Biochemist: The target is TniQ from Cupriavidus, possibly just one domain of it: MQHEPCCPEGVRPWPVAPRPFDDEAFGGWLGRLAARYQISVEQLWQIGGLGAYPALTNAGWLPFPPMNEQALCRLACLTHVGIQRLEALQTPTAWVSDRDQLPYCFECLLLNPVDVSSPRWKRDWLDPRTAVCQVPGHRMNTLAPCRLRICRNLTAVLWKVRKRQRRSS

The starting design is this minibinder: NLSVLFIDIILIMYGADIDDLIEYFEEEAKQQKKDIKKFGDDDEDKEDKEESKELLKDYIELLEYLKKKKKKQQ

Modelled complex:
């Protein structure tokens, strides 16, 4: 799957578009992009001209549903990320479901980010069966969907997680 | 962080559909009203409840602006 017809005339790439990490949640990457422009994920979608914003689960934009081909191709052009890379980053449909709690690992997210200067949400955390973070081997932290829905981008999520951790310790 | 200026920009420059925006903000406001009821009285819930109320206020203001703008286009 090399090139899809995906760059309509007049598409100008965004001036700042951080690359996704191999282990990153697609919705988390959108949240990092939105944070660079100090906007919400929905606002980023609108500025990108990606079409109607998809119906999200109760967990919001972190388990972002798989994009249609046209929108994905346009996003590839806007970000200079290859279409195959973005396809690989999509959240499996089986993981896109309503939830009581959204798991994450505080240490991976904020204390010991592996080979990065920017925190990222890991794709595997969205697997409903994940109970333990492999490294450091701790039980997952959790965030209720209602607390996530007040977070418009990843920077807001990071602030929420930091505040929760201070109260827990 | 949401502003009427941003709404005008995306309607004019990016071709956003005003009916889609109204639908989106109506659903977001509805969800925030439900979420506000889920927060209790402890310190963390109190802070999150206030954040949710501020966001709801923003959505309502944007909805009023969008509906007024749509009515003028008729």
């Amino acid at each position: 799957m090399q090139h899809e017809p995906c760059c309509p005339e007049g598409v100008r790439p965004w001036p700042v578009a951080p690359r996704p990490f191999d282990d990153e949640a697609f919705g988390g990457w959108l949240g990092r992009l939105a944070a660079r422009y100090q906007i919400s994920v929905e606002q980023l979608w609108q500025i990108g001209g990606l079409g109607a914003y998809p119906a999200l689960t109760n967990a919001g934009w972190l388990p972002f549903p798989p994009m249609n081909e046209q929108a994905l191709c346009r996003l590839a052009c806007l970000t200079h990320v290859g279409i195959q890379r973005l396809e690989a980053l999509q959240t499996p449909t089986a993981w896109v479901s309503d939830r009581d709690q959204l798991p994450y690992c505080f240490e991976c997210l904020l204390l010991n980010p592996v080979d990065v200067s920017s925190p990222r949400w890991k794709r595997d955390w969205l697997d409903p069966r994940t109970a333990v973070c492999q490294v450091p081997g701790h039980r997952m932290n959790t965030l209720a969907p209602c607390r996530l829905r007040i977070c418009r981008n990843l920077t807001a999520v990071l602030w929420k997680v930091r505040k929760r951790q201070r109260r827990s310790s | 962080n949401l502003s009427v200026l941003f709404i005008d920009i995306i309607l004019i420059m990016y071709g956003a559909d005003i009916d889609d925006l109204i639908e989106y903000f109506e659903e977001e406001a509805k969800q925030q009203k439900k979420d506000i009821k889920k927060f209790g009285d402890d310190d963390e819930d109190k802070e999150d409840k206030e954040e949710s109320k501020e966001l709801l206020k923003d959505y309502i203001e944007l909805l009023e602006y969008l509906k007024k703008k749509k009515k003028k286009q008729q």

Structural biologist: All the structures and binding changes we discuss are computed by a prediction model, not measured in the lab.

Biochemist: What do L21M and E44D do to the starting design?

Structural biologist: They are predicted to weaken binding. In binder helix 2, Met21 loses the leucine's contact with target Gln46. In helix 3, Glu44 formed salt bridges with target Arg147 and Arg164, whereas Asp44 pairs only with Arg167, perhaps because it is shorter. The starting design remains the incumbent, our best so far.

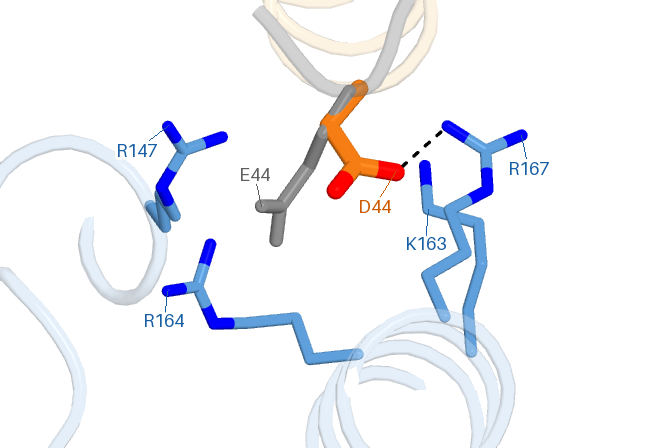
E44D beside target Arg147, Lys163, Arg164 and Arg167, with the old side chain gray, the new one orange and target residues blue. Only one of the repeated predictions is pictured each time, with dashes for its possible hydrogen bonds; the text goes by what most predictions agree on, which may be fewer bonds.

Biochemist: How about Y14V with Y24H?

Structural biologist: This variant outperforms in silico and becomes the incumbent. Val14, in helix 1, keeps the tyrosine's contact with target Ile47. His24, in helix 2, still lies against target Glu42 and Tyr53 but adds a hydrogen bond to Glu42. That bond may help, though the substitutions can't be credited separately.

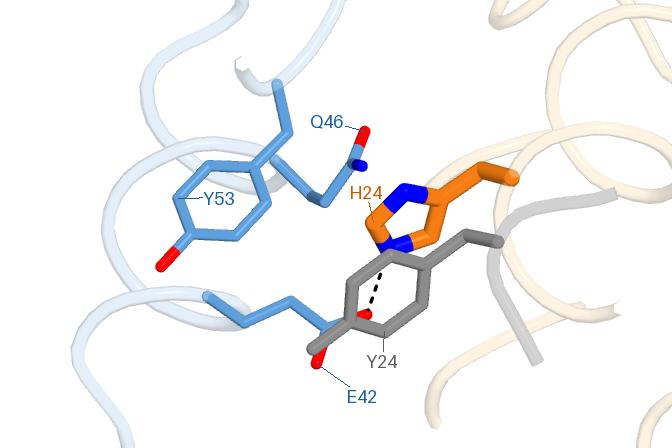
Y24H with target Glu42, Gln46 and Tyr53.

Biochemist: And F6Y plus D35E?

Structural biologist: Computed binding goes down. Tyr6, in helix 1, touches target Gln43, Gln46 and Ile47, as the phenylalanine did. In helix 2, Glu35 retains the salt bridge to target Arg149 but gives up the aspartate's contact with Cys146, and binder Gln31 loses Arg149. Conserving the charge may not conserve the fit.

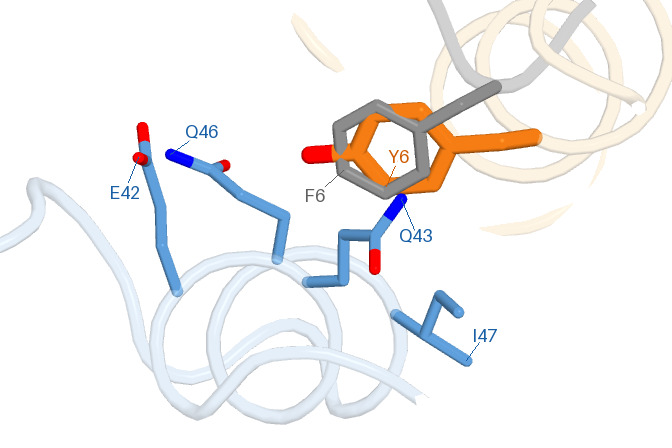
F6Y with target Glu42, Gln43, Gln46 and Ile47.

Biochemist: What happens with F6A and E28L?

Structural biologist: The variant is far inferior by the score. Alanine loses the ring's contacts with target Gln43, Gln46 and Ile47, the binder shifts, and its Val14 leaves Ile47. Leu28 removes a negative charge near target Glu42 from helix 2, but any relief seems outweighed by the lost packing.

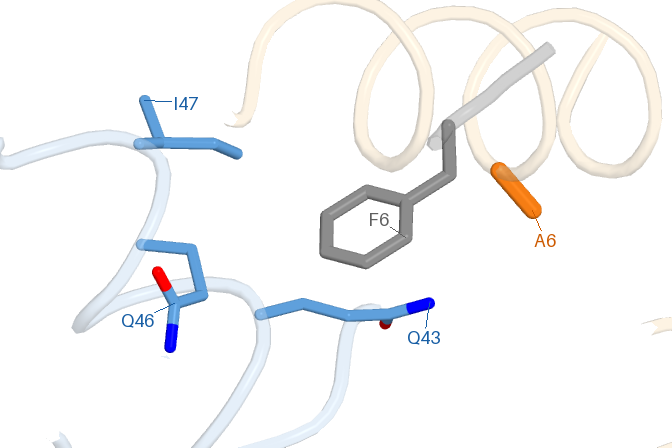
F6A with target Gln43, Gln46 and Ile47.

Biochemist: Take Q31T with Y59R.

Structural biologist: Computed binding is essentially unchanged, so the incumbent stays. Thr31, in helix 2, keeps the glutamine's contact with target Arg149 but loses Thr57. In helix 3, Arg59 forms a salt bridge with target Glu42, which the tyrosine only grazed. Gain and loss may cancel, or both may matter little.

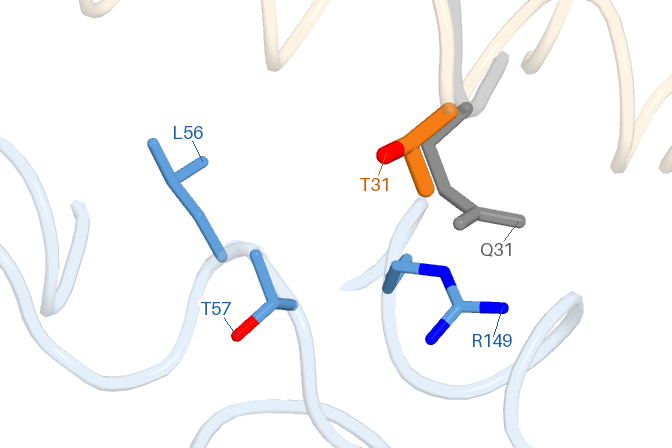
Q31T with target Leu56, Thr57 and Arg149.

Biochemist: What about V14I and E44R?

Structural biologist: They are predicted to weaken binding sharply. Arg44 replaces salt bridges to target Arg147 and Arg164 with a positive charge beside Arg164, where repulsion is likely. Ile14, although larger than valine, only skims target Ile47.

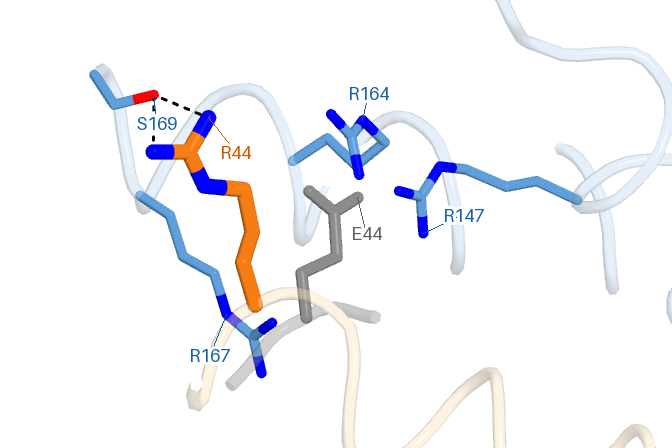
E44R with target Arg147, Arg164, Arg167 and Ser169.

Biochemist: How do A16Y and F25Y fare?

Structural biologist: Computed binding goes up, making this the incumbent. Ala16, in the loop after helix 1, had no lasting target contact. Tyr16 rests against target Gln46 and Gly51 and hydrogen-bonds to the Gly51 backbone, which glycine leaves accessible. In helix 2, Phe25 merely brushed target Glu42, while Tyr25, with its added hydroxyl, hydrogen-bonds to Glu42 and Gln46. Either tyrosine could account for the gain.

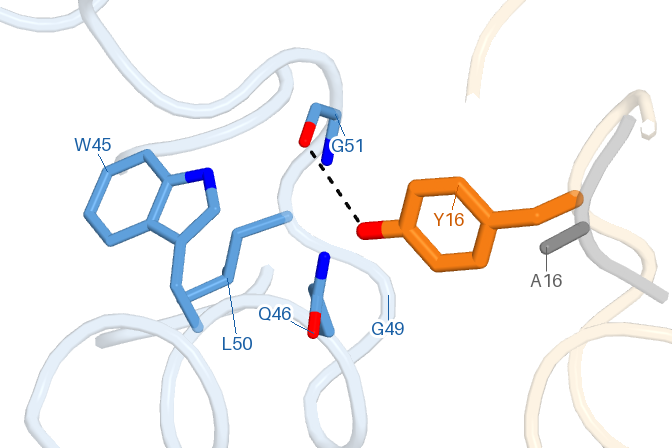
A16Y with target Trp45, Gln46, Gly49, Leu50 and Gly51.

Biochemist: And Q32M with F39Y?

Structural biologist: That variant underperforms in silico. Met32, in helix 2, makes fuller contact with target Ile150 than the glutamine did. In the following loop, Phe39 lay against target Cys146 and Arg147, while Tyr39 hydrogen-bonds to the Cys146 backbone and loses Arg147. Binder Lys38 also leaves Cys146. The original packing may be worth more than the new bond.

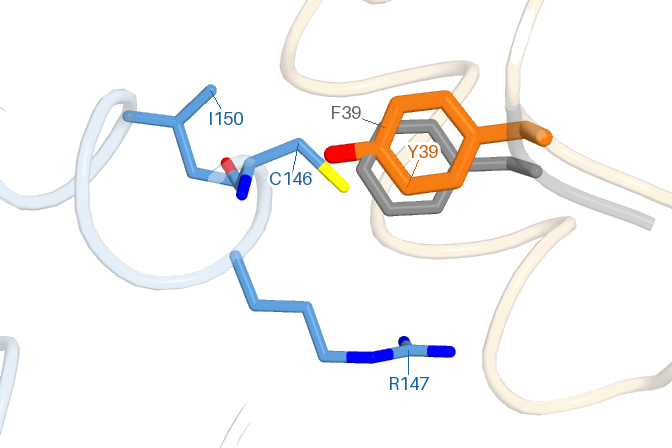
F39Y with target Cys146, Arg147 and Ile150.

Biochemist: What does F6R do alongside V14I?

Structural biologist: Computed binding drops steeply. Arg6 holds none of the phenylalanine's contacts, Ile14 slips off target Ile47, and binder Leu11 reaches Gln46 while Ile10 loses both Gln46 and Ile47. A flexible, charged side chain probably replaces the ring poorly, although V14I is also shared with another large decline.

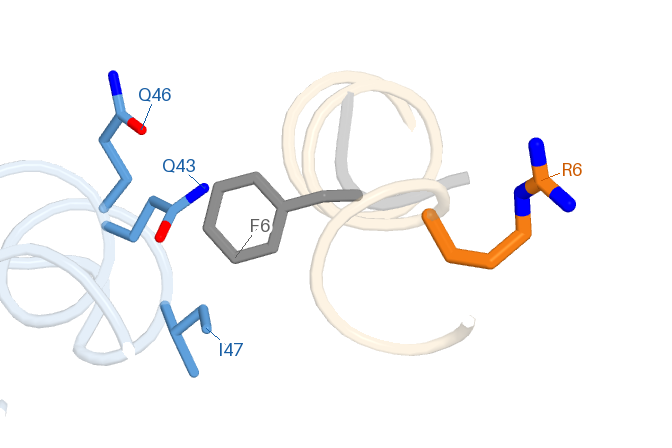
F6R with target Gln43, Gln46 and Ile47.

Biochemist: Suppose F6Y is paired with S52Q.

Structural biologist: The variant underperforms badly in silico. Tyr6 keeps the ring's contacts and adds a hydrogen bond to target Gln46. Gln52, in helix 3, meets target Ile150, which serine hardly reached. Elsewhere, binder Tyr59 picks up target Glu42 as Tyr25 loses it, and Asp35 leaves Cys146. These exchanges don't readily explain so large a drop.

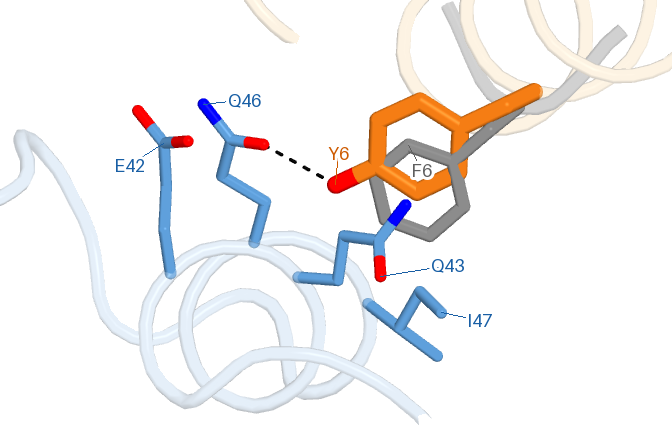
F6Y with target Glu42, Gln43, Gln46 and Ile47.

Biochemist: What about F39S and D48R?

Structural biologist: They are far inferior by the score, and the binder can't be placed reliably, so its new contacts are unknown. Phe39 had covered target Cys146 and Arg147, and Asp48, in helix 3, had paired with target Arg147 and Lys160. Removing the ring while reversing that charge plausibly undermines the whole patch.

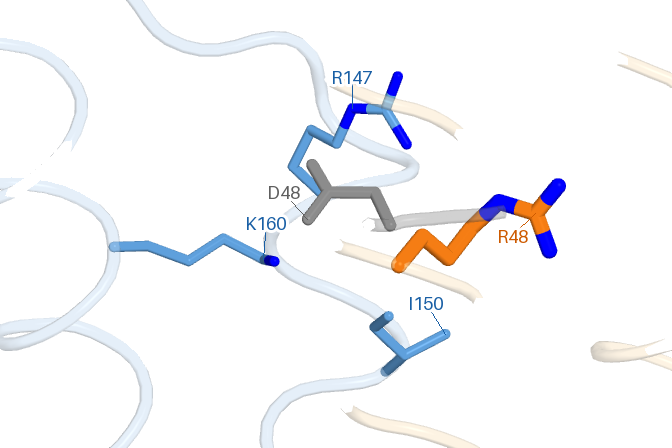
D48R with target Arg147, Ile150 and Lys160.

Biochemist: And I9V with F39A?

Structural biologist: These are predicted to weaken binding. In helix 1, position 9 scarcely meets target Ile47 with either side chain. Ala39 loses the ring's contacts with target Cys146 and Arg147, and neighboring Lys38 loses Cys146 too, so the missing ring is the likelier cause.

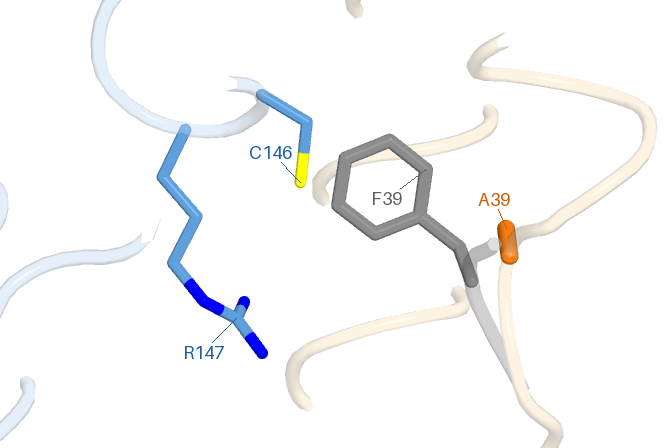
F39A with target Cys146 and Arg147.

Biochemist: How does I10T with E47Y compare?

Structural biologist: Computed binding falls a long way. In helix 1, the smaller, polar Thr10 loses the isoleucine's contacts with target Gln46 and Ile47. In helix 3, neutral Tyr47 forfeits the glutamate's salt bridges to target Lys163 and Arg167. Both patches suffer, so I can't apportion the blame.

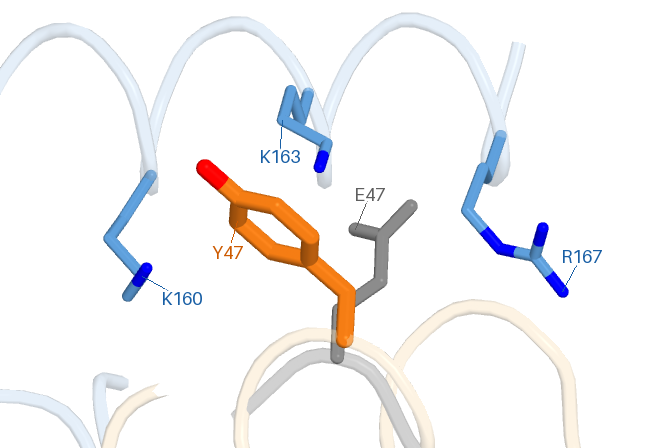
E47Y with target Lys160, Lys163 and Arg167.

Biochemist: What comes of E28D and D35W?

Structural biologist: They are predicted to weaken binding substantially. Glu28 touched target Leu56 in the incumbent, whereas Asp28 loses that contact and sits near the like-charged Glu42. Trp35 spreads across target Asn58, Cys146 and Arg149 but cannot form the aspartate's salt bridge to Arg149. Added bulk apparently doesn't compensate for poorer charge matching.

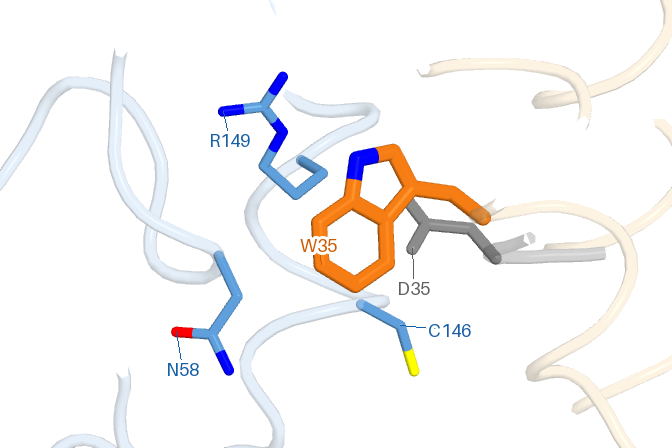
D35W with target Asn58, Cys146 and Arg149.

Biochemist: And I10L with L62S?

Structural biologist: This variant is superior by the score and takes over as incumbent. Leu10 touches target Gln46 and Ile47 just as isoleucine did, and position 62, in helix 3, makes no stable target contact either way. Binder Tyr59 replaces Tyr25 in hydrogen-bonding to target Glu42, and Phe6 loses Ile47. The contacts offer no clear reason for the gain.

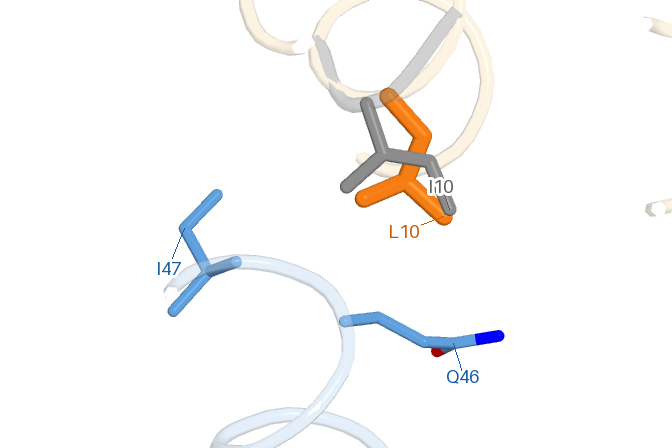
I10L with target Gln46 and Ile47.

Biochemist: What do D35Y and F39L give?

Structural biologist: The pair underperforms in silico. Tyr35 hydrogen-bonds to the target's Cys146 backbone and touches Ile150, but the salt bridge to Arg149 disappears. Leu39 loses Cys146 and only grazes Arg147, suggesting that hydrophobicity alone doesn't replace the flat ring.

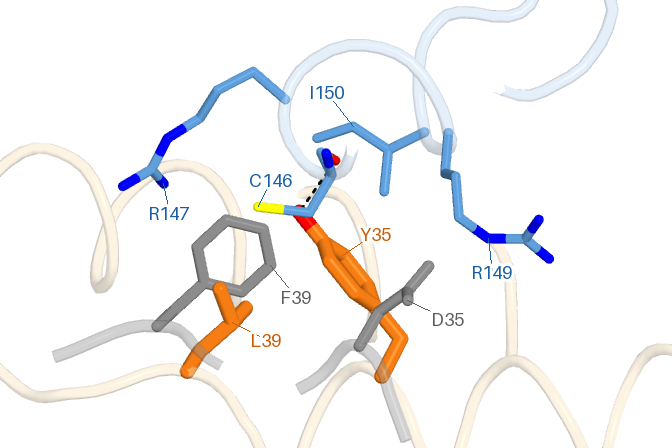
D35Y and F39L with target Cys146, Arg147, Arg149 and Ile150.

Biochemist: How about V14S with Y16T?

Structural biologist: Computed binding goes down. Polar Ser14 gives up the valine's contact with target Ile47. In the incumbent, Tyr16 lies along target Gln46, Gly49 and Gly51, hydrogen-bonding to the backbones of Gln46 and Gly51. Thr16 keeps none of this, presumably for lack of reach.

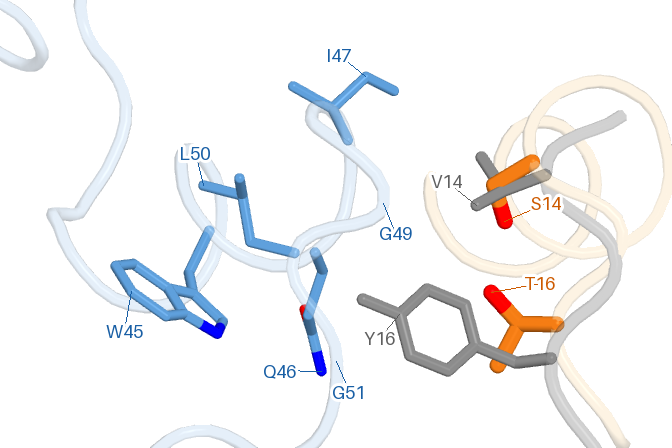
Y16T and V14S with target Trp45, Gln46, Ile47, Gly49, Leu50 and Gly51.

Biochemist: Which design comes out best overall?

Structural biologist: The incumbent carrying I10L, Y14V, A16Y, Y24H, F25Y and L62S. It far outperforms the starting design in silico, and its interface is predicted with confidence. Its sequence is: NLSVLFIDILLIMVGYDIDDLIEHYEEEAKQQKKDIKKFGDDDEDKEDKEESKELLKDYIESLEYLKKKKKKQQ

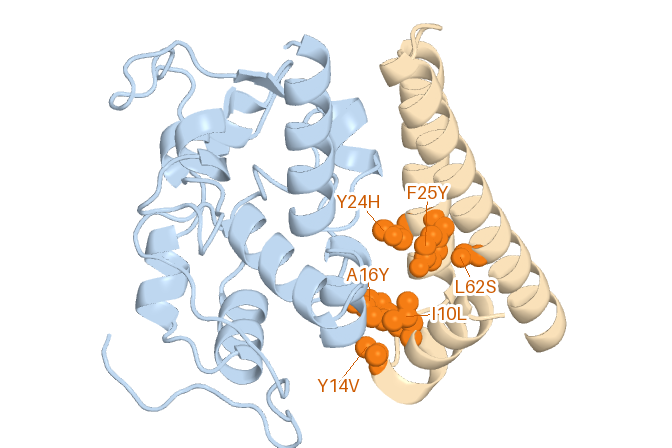
The final complex, with the target pale blue, the binder pale orange and side chains that differ from the start as orange spheres.

Biochemist: So what does this target want from a binder?

Structural biologist: The predictions favor covering two different patches, though paired substitutions make each single-position preference an inference.

Around target Glu42, Gln43, Gln46 and Ile47, they favor nonpolar packing bordered by hydrogen bonds. On the binder, that means phenylalanine at 6, leucine or isoleucine at 10, and valine at 14. Tyr16 reaches the target backbone at Gln46 and Gly51, while His24, Tyr25 and Tyr59 supply polar rings for Glu42 and Gln46.

For the basic patch of target Arg147, Arg149, Lys160, Lys163, Arg164 and Arg167, they favor acids: binder Asp35, Glu44, Glu47 and Asp48, accompanied by Asp45 and Glu51, which were never varied. Binder Phe39 adds a ring against target Cys146 and Arg147.

They disfavor reversing or removing those charges, changing side-chain length at 35 or 44, replacing Phe6 or Phe39 even with tyrosine, shrinking Tyr16, and putting isoleucine at 14 or small polar residues at 10 or 14. In these models, a new contact seldom pays when established packing or a salt bridge is lost along the way.